Scientist: The target is a DUF4402 domain-containing protein from Notoacmeibacter sp.

Target sequence: MMKTALAFGGLAALLSSCAAQAATGDVPFNGTIAGTCMFVDGTAGTLAIDPLNYQNLTSLAAPGTLKVIATSNGYNISMDTPTLVRPPEDTTPLSSIGGAYHATGATVVNRFNTDAPYALNQGTTNLNIFFFAGKTGMNIFHAGVYDAQITMRCE

Starting binder: MKYISPDSVFQVLFELQKQLKEEGEDANLPVELDQETFNKIAEAYKKNGGNVKLRLTKDGKVEVID

Computed backbone of the complex, before any changes:
């Protein structure tokens, strides 16, 4: 940062008239930054029964969030198949389970229930990440603790 | 609707997946929506007060049905 306050002191210039003969030397600095992608600033989502469909357990009201930073093009982002750990009292089968993500920023894409890679652009991409589990017929979710996980990858 | 969230589109897709599985389809539907299709679904959701029906076309695309 350079300020224009460096007035060459007028009085000092009179006393140091030979200062302009200073030698200089160039000192080069070299570095290599390896390409990488990384996740930062994640927040957990919250699961709740969908008030409009009691057979759905979702993170719609409180999605997970995550940022991915890629230092170059050539990386991919992907979402693993979601998992759900249910309380032991919840014995009726799930009819379906799914995950979704909404990417904005350097990469813009909307994906539902796919583990296929997607090309990640250099820069910062913001993710909202959603979990869904559902039952059908006469089956409902029991009271208890539900833990879901969605693993995002960048490679 | 006070606001339109992309989440609402994913909820509609999840309901489609549930419906297809109940009808005996083996449909873990991998869906990637281009932004145009995503916006069409979101606008239909807003216009119809949250009542949007979708179908899966034979070429694997999702479209809004009236």
């Amino acid at each position: 940062m350079m300020k224009t306050a460096l007035a060459f002191g007028g009085l000092a210039a009179l006393l140091s008239s030979c200062a302009a003969q200073a030698a200089t030397g160039d000192v080069p600095f070299n570095g290599t930054i390896a390409g990488t992608c990384m996740f930062v600033d994640g927040t957990a989502g919250t699961l709740a029964i969908d008030p409009l469909n009691y057979q759905n357990l979702t993170s719609l009201a409180a999605p997970g969030t995550l940022k991915v930073i890629a230092t170059s093009n050539g990386y991919n982002i992907s979402m693993d198949t979601p998992t759900l750990v249910r309380p032991p009292e919840d014995t009726t089968p799930l009819s379906s389970i799914g995950g979704a993500y909404h990417a904005t920023g350097a990469t813009v894409v909307n994906r539902f229930n796919t583990d296929a890679p997607y090309a990640l652009n250099q820069g910062t991409t913001n993710l909202n990440i959603f979990f869904f589990a559902g039952k059908t017929g006469m089956n409902i979710f029991h009271a208890g603790v539900y833990d879901a996980q969605i693993t995002m990858r960048c490679e | 609707m006070k606001y339109i969230s992309p989440d609402s589109v994913f909820q509609v897709l999840f309901e489609l997946q549930k419906q297809l599985k109940e009808e005996g389809e083996d449909a873990n539907l991998p869906v990637e929506l281009d932004q145009e299709t995503f916006n069409k679904i979101a606008e239909a959701y807003k216009k119809n007060g949250g009542n949007v029906k979708l179908r899966l076309t034979k070429d694997g695309k999702v479209e809004v049905i009236d």

All structures and binding outcomes here are computed, not measured.

With arginine in place of the binder's Glu15, is it predicted to hold the target more firmly?

Colleague: Yes, far more firmly. The starting design has no reliable pose, whereas Arg15, on the first helix, forms a salt bridge with the target's Asp50 and rests against its Leu52. Reversing the charge probably turns repulsion into attraction. This becomes the baseline.

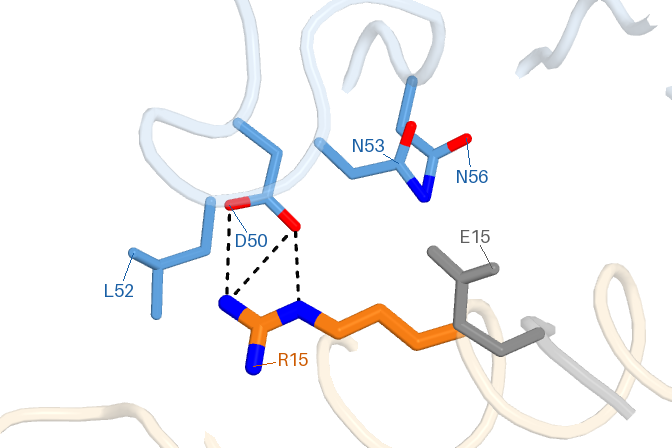
Arginine in place of Glu15 near the target's Asp50 and Leu52, with the old side chain gray, the new one orange and target residues blue. The close-ups each come from a single predicted structure, whose polar contacts are dashed; only those that persist from model to model count as bonds in the text.

Scientist: Which way does lysine in place of Phe10, on that helix, move predicted binding?

Colleague: Sharply downward. Phe10 lies against the target's Ala100, Tyr101, His102 and Phe130, and with lysine no dependable pose emerges. A flexible, charged chain seems a poor substitute for the ring.

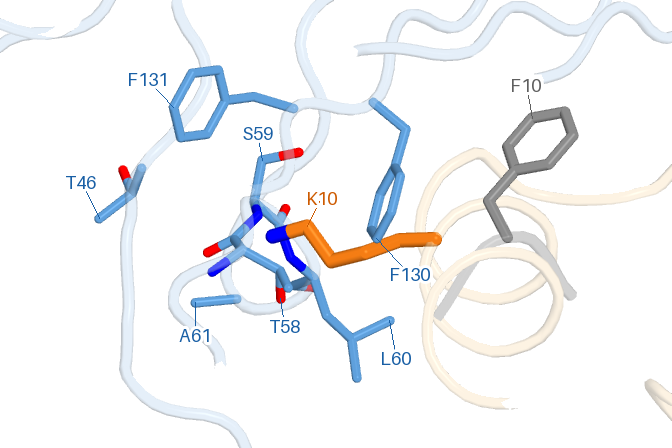
Lysine in place of Phe10, overlaid on the earlier pose, near the target's Leu60 and Phe130.

Scientist: How does isoleucine in place of Val31, in the binder's loop, fare in the prediction?

Colleague: Worse. The backbone hydrogen bond to the target's Phe112 survives, but the side chain shifts from Thr114 onto that ring. The binder's Phe14 gains contact with Phe112 while its Leu29 loses it, so the added bulk may disturb the local fit.

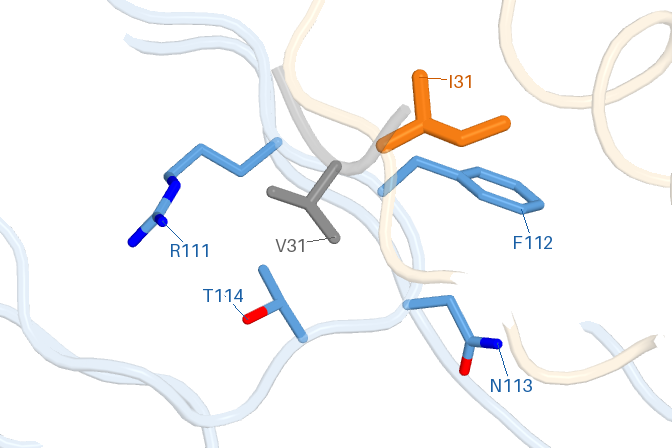
Isoleucine in place of Val31 beside the target's Phe112 and Thr114.

Scientist: Does leucine in place of Phe10 strengthen or weaken the modelled complex?

Colleague: It weakens it greatly, leaving no reliable pose. Leucine is nonpolar too, so the patch around the target's His102 and Phe130 apparently also needs the ring's size or flatness.

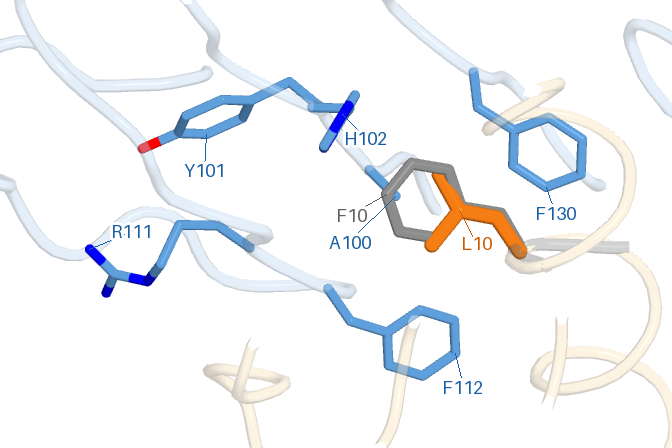
Leucine in place of Phe10 near the target's Tyr101, His102 and Phe130.

Scientist: Good or bad for predicted binding: valine in place of the loop's Leu33?

Colleague: Good, and it joins Arg15 in the baseline. Both residues make the same backbone hydrogen bonds to the target's Asn110, so the contacts don't explain the gain. Valine favors extended backbones, which might steady this pairing.

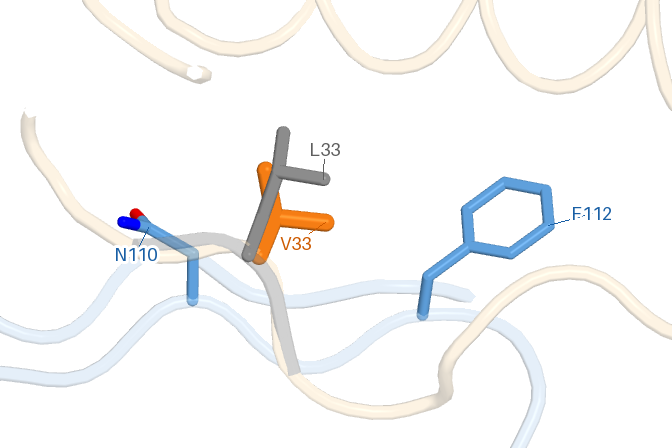
Valine in place of Leu33 near the target's Asn110 and Phe112.

Scientist: Would serine in place of Pro30, in the same loop, give a firmer predicted hold?

Colleague: No, a much looser one. Proline only grazes the target's Phe112, while serine adds a hydrogen bond to the backbone of Asn113. Proline's rigidity may matter more than that bond.

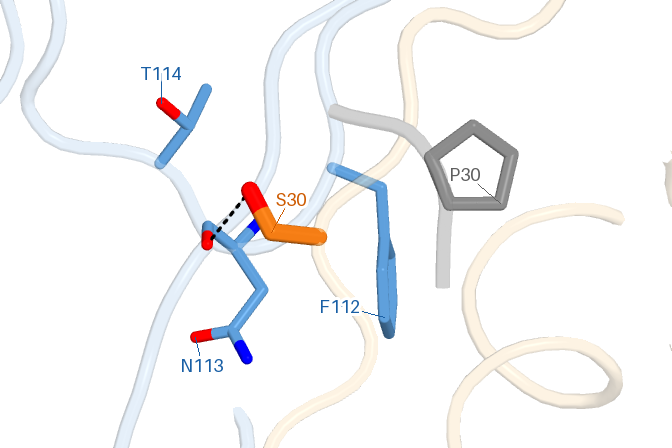
Serine in place of Pro30, with the old binder overlaid on the new pose, near the target's Phe112 and Asn113.

Scientist: Where does valine in place of Gln11, on the first helix, take predicted binding?

Colleague: It stays about level, so the baseline keeps glutamine. Gln11 hydrogen-bonds to the target's Asp50 and Thr58 and touches Leu60 and Phe130. Valine retains only the last two contacts, suggesting those hydrogen bonds are dispensable.

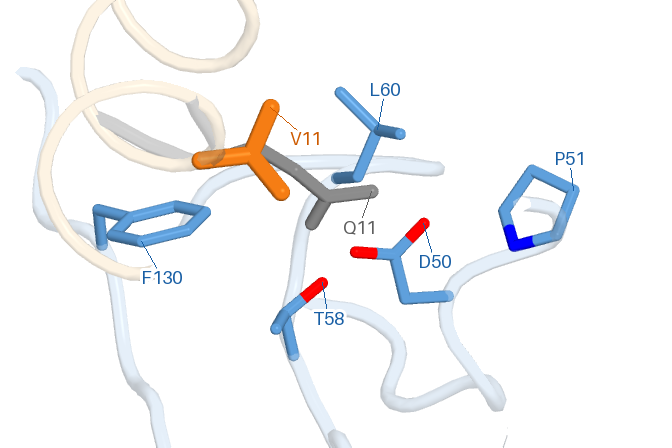
Valine in place of Gln11 among the target's Asp50, Thr58, Leu60 and Phe130.

Scientist: How does proline in place of the loop's Leu29 compare with the baseline?

Colleague: It is predicted to fare about equally, and isn't kept. Either residue offers a nonpolar surface to the target's Phe112, which seems to be enough.

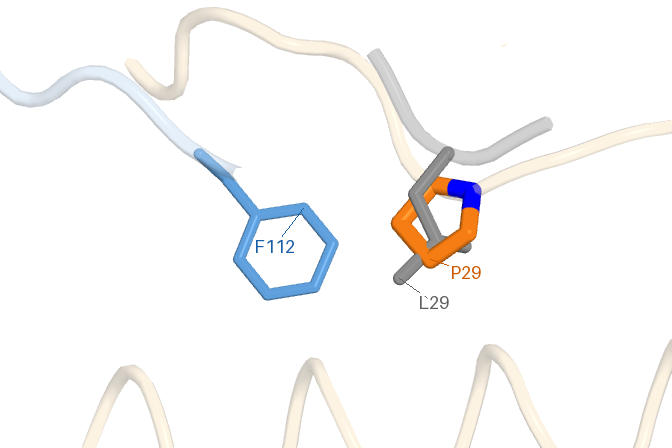
Proline in place of Leu29 beside the target's Phe112.

Scientist: Is the modelled complex stronger or weaker with glutamate in place of Gln11?

Colleague: Much weaker. Glutamate puts a negative charge near the target's Asp50, loses glutamine's hydrogen bonds and touches only Leu60. The binder's Pro6 and Phe14 also lose contacts, though Phe10 gains one. Since valine manages without those bonds, repulsion is the likely cause.

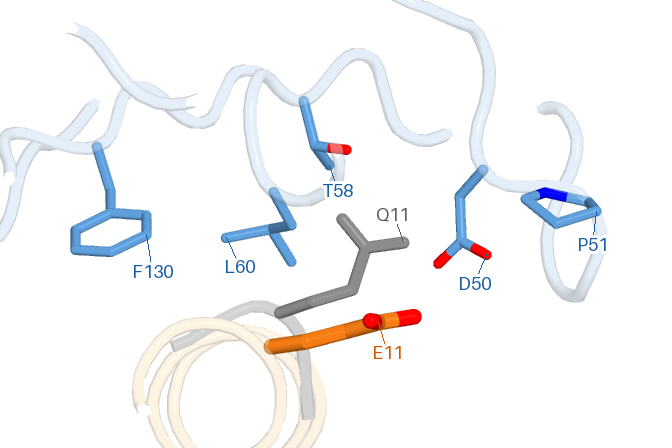
Glutamate in place of Gln11 near the target's Asp50, Thr58 and Leu60.

Scientist: Is tyrosine in place of Gln17, further along that helix, good or bad in the prediction?

Colleague: Good, and the baseline takes it on. Tyrosine preserves glutamine's contact with the target's Phe112 and hydrogen bond to Asn113, and also reaches Phe132. The binder's Phe14 now meets Phe112, while its Lys21 trades a hydrogen bond to Ser95's backbone for contact with Ser96. A fuller aromatic cluster plausibly explains the gain.

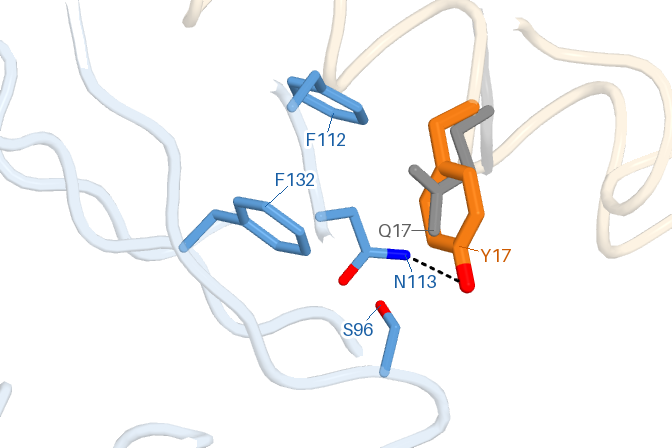
Tyrosine in place of Gln17 by the target's Phe112, Asn113 and Phe132.

Scientist: With lysine in place of Phe14, is the binder expected to grip more firmly?

Colleague: No, far less firmly, with no trustworthy pose. Phe14 reaches from the first helix to the target's Asn56, Thr58, Phe112, Phe132, Ala133 and Gly134. Lysine probably cannot fill that space, and burying its charge would be costly.

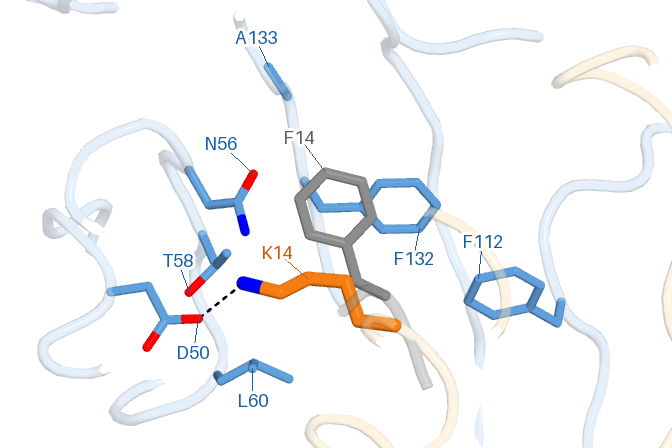
Lysine in place of Phe14 near the target's Thr58, Phe112 and Phe132.

Scientist: In what direction does lysine in place of Arg15 shift predicted binding?

Colleague: Steeply downward. The salt bridge to the target's Asp50 remains, but contact with Leu52 goes, and the binder's Gln11 and Phe14 lose touch with Asp50 and Gly134, respectively. Arginine's reach and flat tip seem to matter alongside its charge.

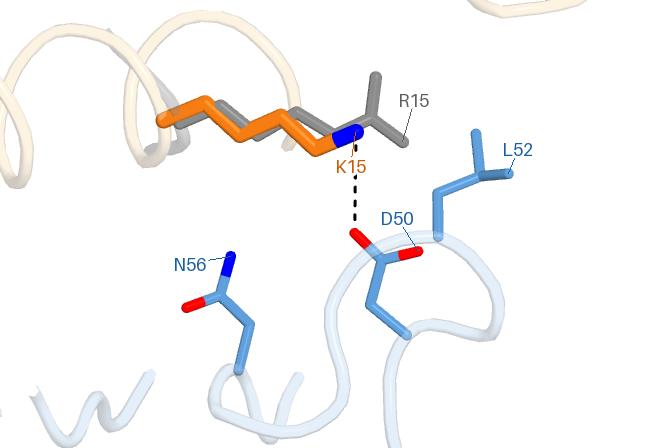
Lysine in place of Arg15 near the target's Asp50 and Leu52.

Scientist: How is aspartate in place of the loop's Glu32 predicted to fare?

Colleague: About the same, so glutamate stays. Glu32 lies against the target's Val109 and Arg111. The shorter aspartate gives up Val109 but forms a salt bridge with Arg111, perhaps an even trade.

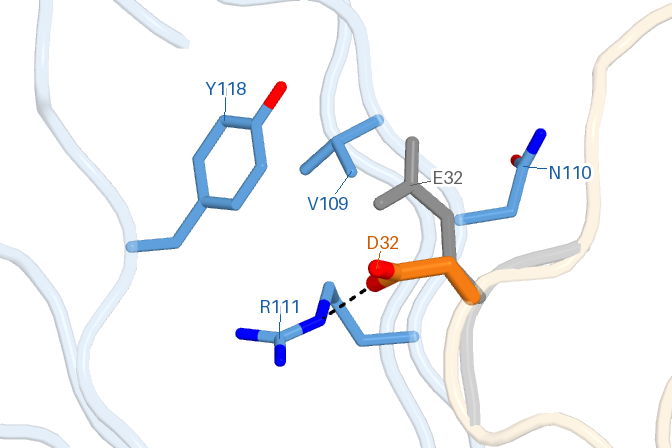
Aspartate in place of Glu32 near the target's Val109 and Arg111.

Scientist: Does leucine in place of Phe38, on the second helix, strengthen or weaken the computed complex?

Colleague: It weakens it considerably. Phenylalanine spans the target's His102 and Asn110, but leucine reaches only Asn110. The binder's Gln11, Phe14 and Lys21 also lose packing contacts, so the ring may help seat the first helix.

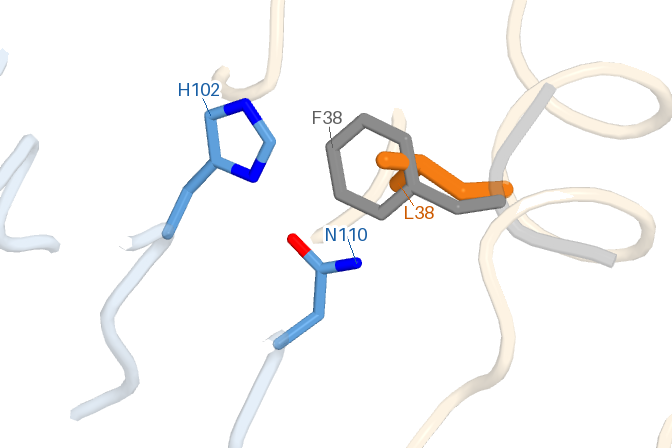
Leucine in place of Phe38 by the target's His102 and Asn110.

Scientist: Good or bad for modelled binding: serine in place of Asp7, early in the first helix?

Colleague: Neither, and it isn't adopted. Serine keeps aspartate's contacts with the target's Leu60 and Phe130 but loses Pro63. Neither that contact nor the charge appears essential.

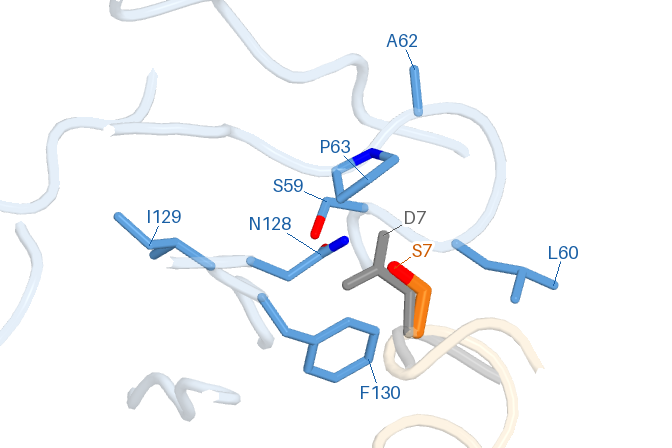
Serine in place of Asp7 near the target's Leu60, Pro63 and Phe130.

Scientist: Would valine in place of Phe10 tighten the predicted hold?

Colleague: No, it loosens it greatly. Valine touches the target's Ala100 and Phe130 but misses Tyr101 and His102, and contacts shift at the binder's Pro6, Gln11 and Lys21. As with lysine and leucine, the missing ring looks responsible.

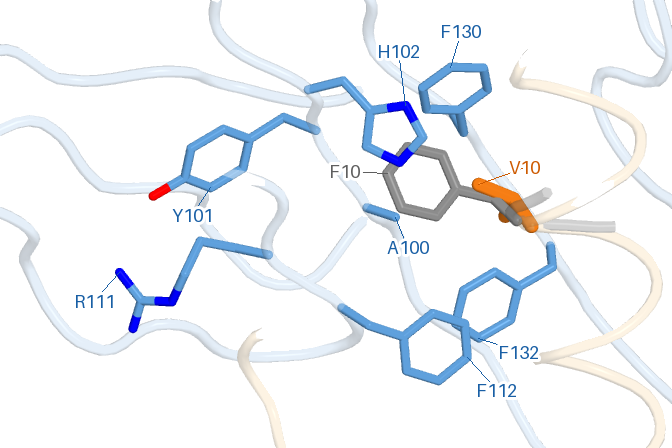
Valine in place of Phe10 near the target's Ala100, Tyr101, His102 and Phe130.

Scientist: Which way does predicted binding go with methionine in place of the binder's Gly50?

Colleague: Far downward, with no credible pose. This loop glycine just brushes the target's Leu52, so lost contact explains little. Methionine may crowd the site or resist a backbone turn that glycine allows.

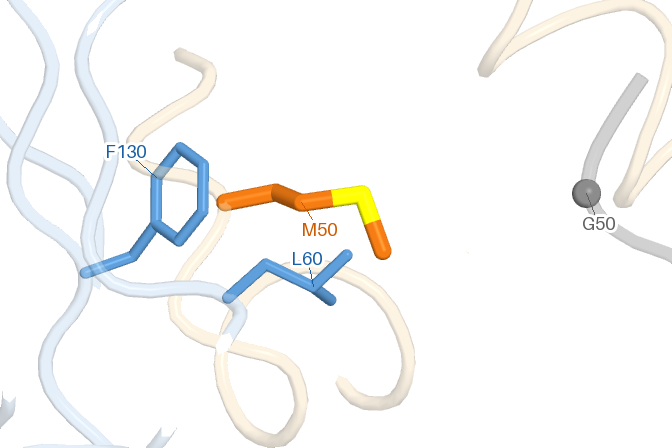
Methionine in place of Gly50, overlaid on the earlier pose, with the target's Leu60 and Phe130.

Scientist: How does asparagine in place of Asp7 fare in the prediction?

Colleague: About equally, so aspartate remains. Asparagine keeps the target's Pro63 and Phe130 and exchanges Leu60 for a hydrogen bond to Ser59's backbone, while the binder's Phe14 loses Gly134. The position seems tolerant of small polar residues.

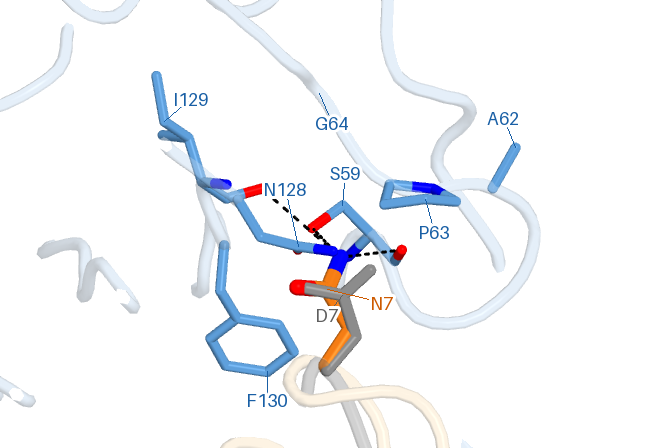
Asparagine in place of Asp7 near the target's Ser59, Pro63 and Phe130.

Scientist: Which design comes out best overall?

Colleague: The one carrying Arg15, Tyr17 and Val33, which has a confidently modelled interface and is predicted to bind far better than the start.

Its sequence: MKYISPDSVFQVLFRLYKQLKEEGEDANLPVEVDQETFNKIAEAYKKNGGNVKLRLTKDGKVEVID

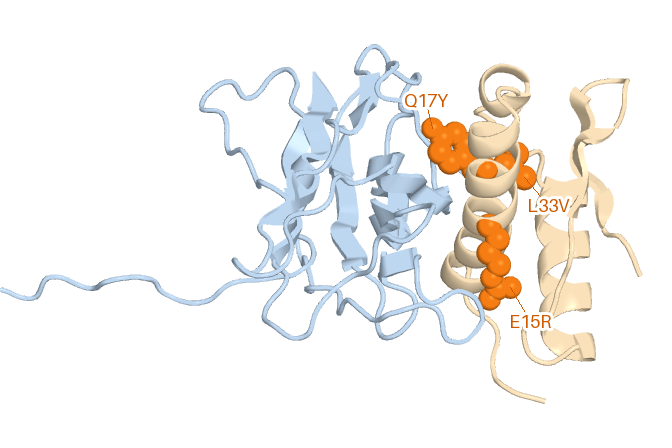
The final complex, with the target pale blue, the binder pale orange and the side chains changed from the start as orange spheres.

Scientist: So what does this target want from a binder?

Colleague: The predictions favor an aromatic face on the binder's first helix: Phe10 against the target's His102 and Phe130, and Phe14 and Tyr17 against its Phe112 and Phe132. The binder's Phe38 adds a ring by the target's His102. Position 15 calls for arginine, pairing with the target's Asp50 while covering Leu52.

In the loop, they favor valines at 31 and 33, bonded through the backbone to the target's Phe112 and Asn110. Binder positions 7, 29 and 32 show some latitude, as does 11 for an uncharged swap.

They argue against negative charge near the target's Asp50, giving up the phenylalanine rings, enlarging the binder's Val31, or replacing its Pro30 or Gly50. An extra hydrogen bond or salt bridge alone is no assurance of better predicted binding.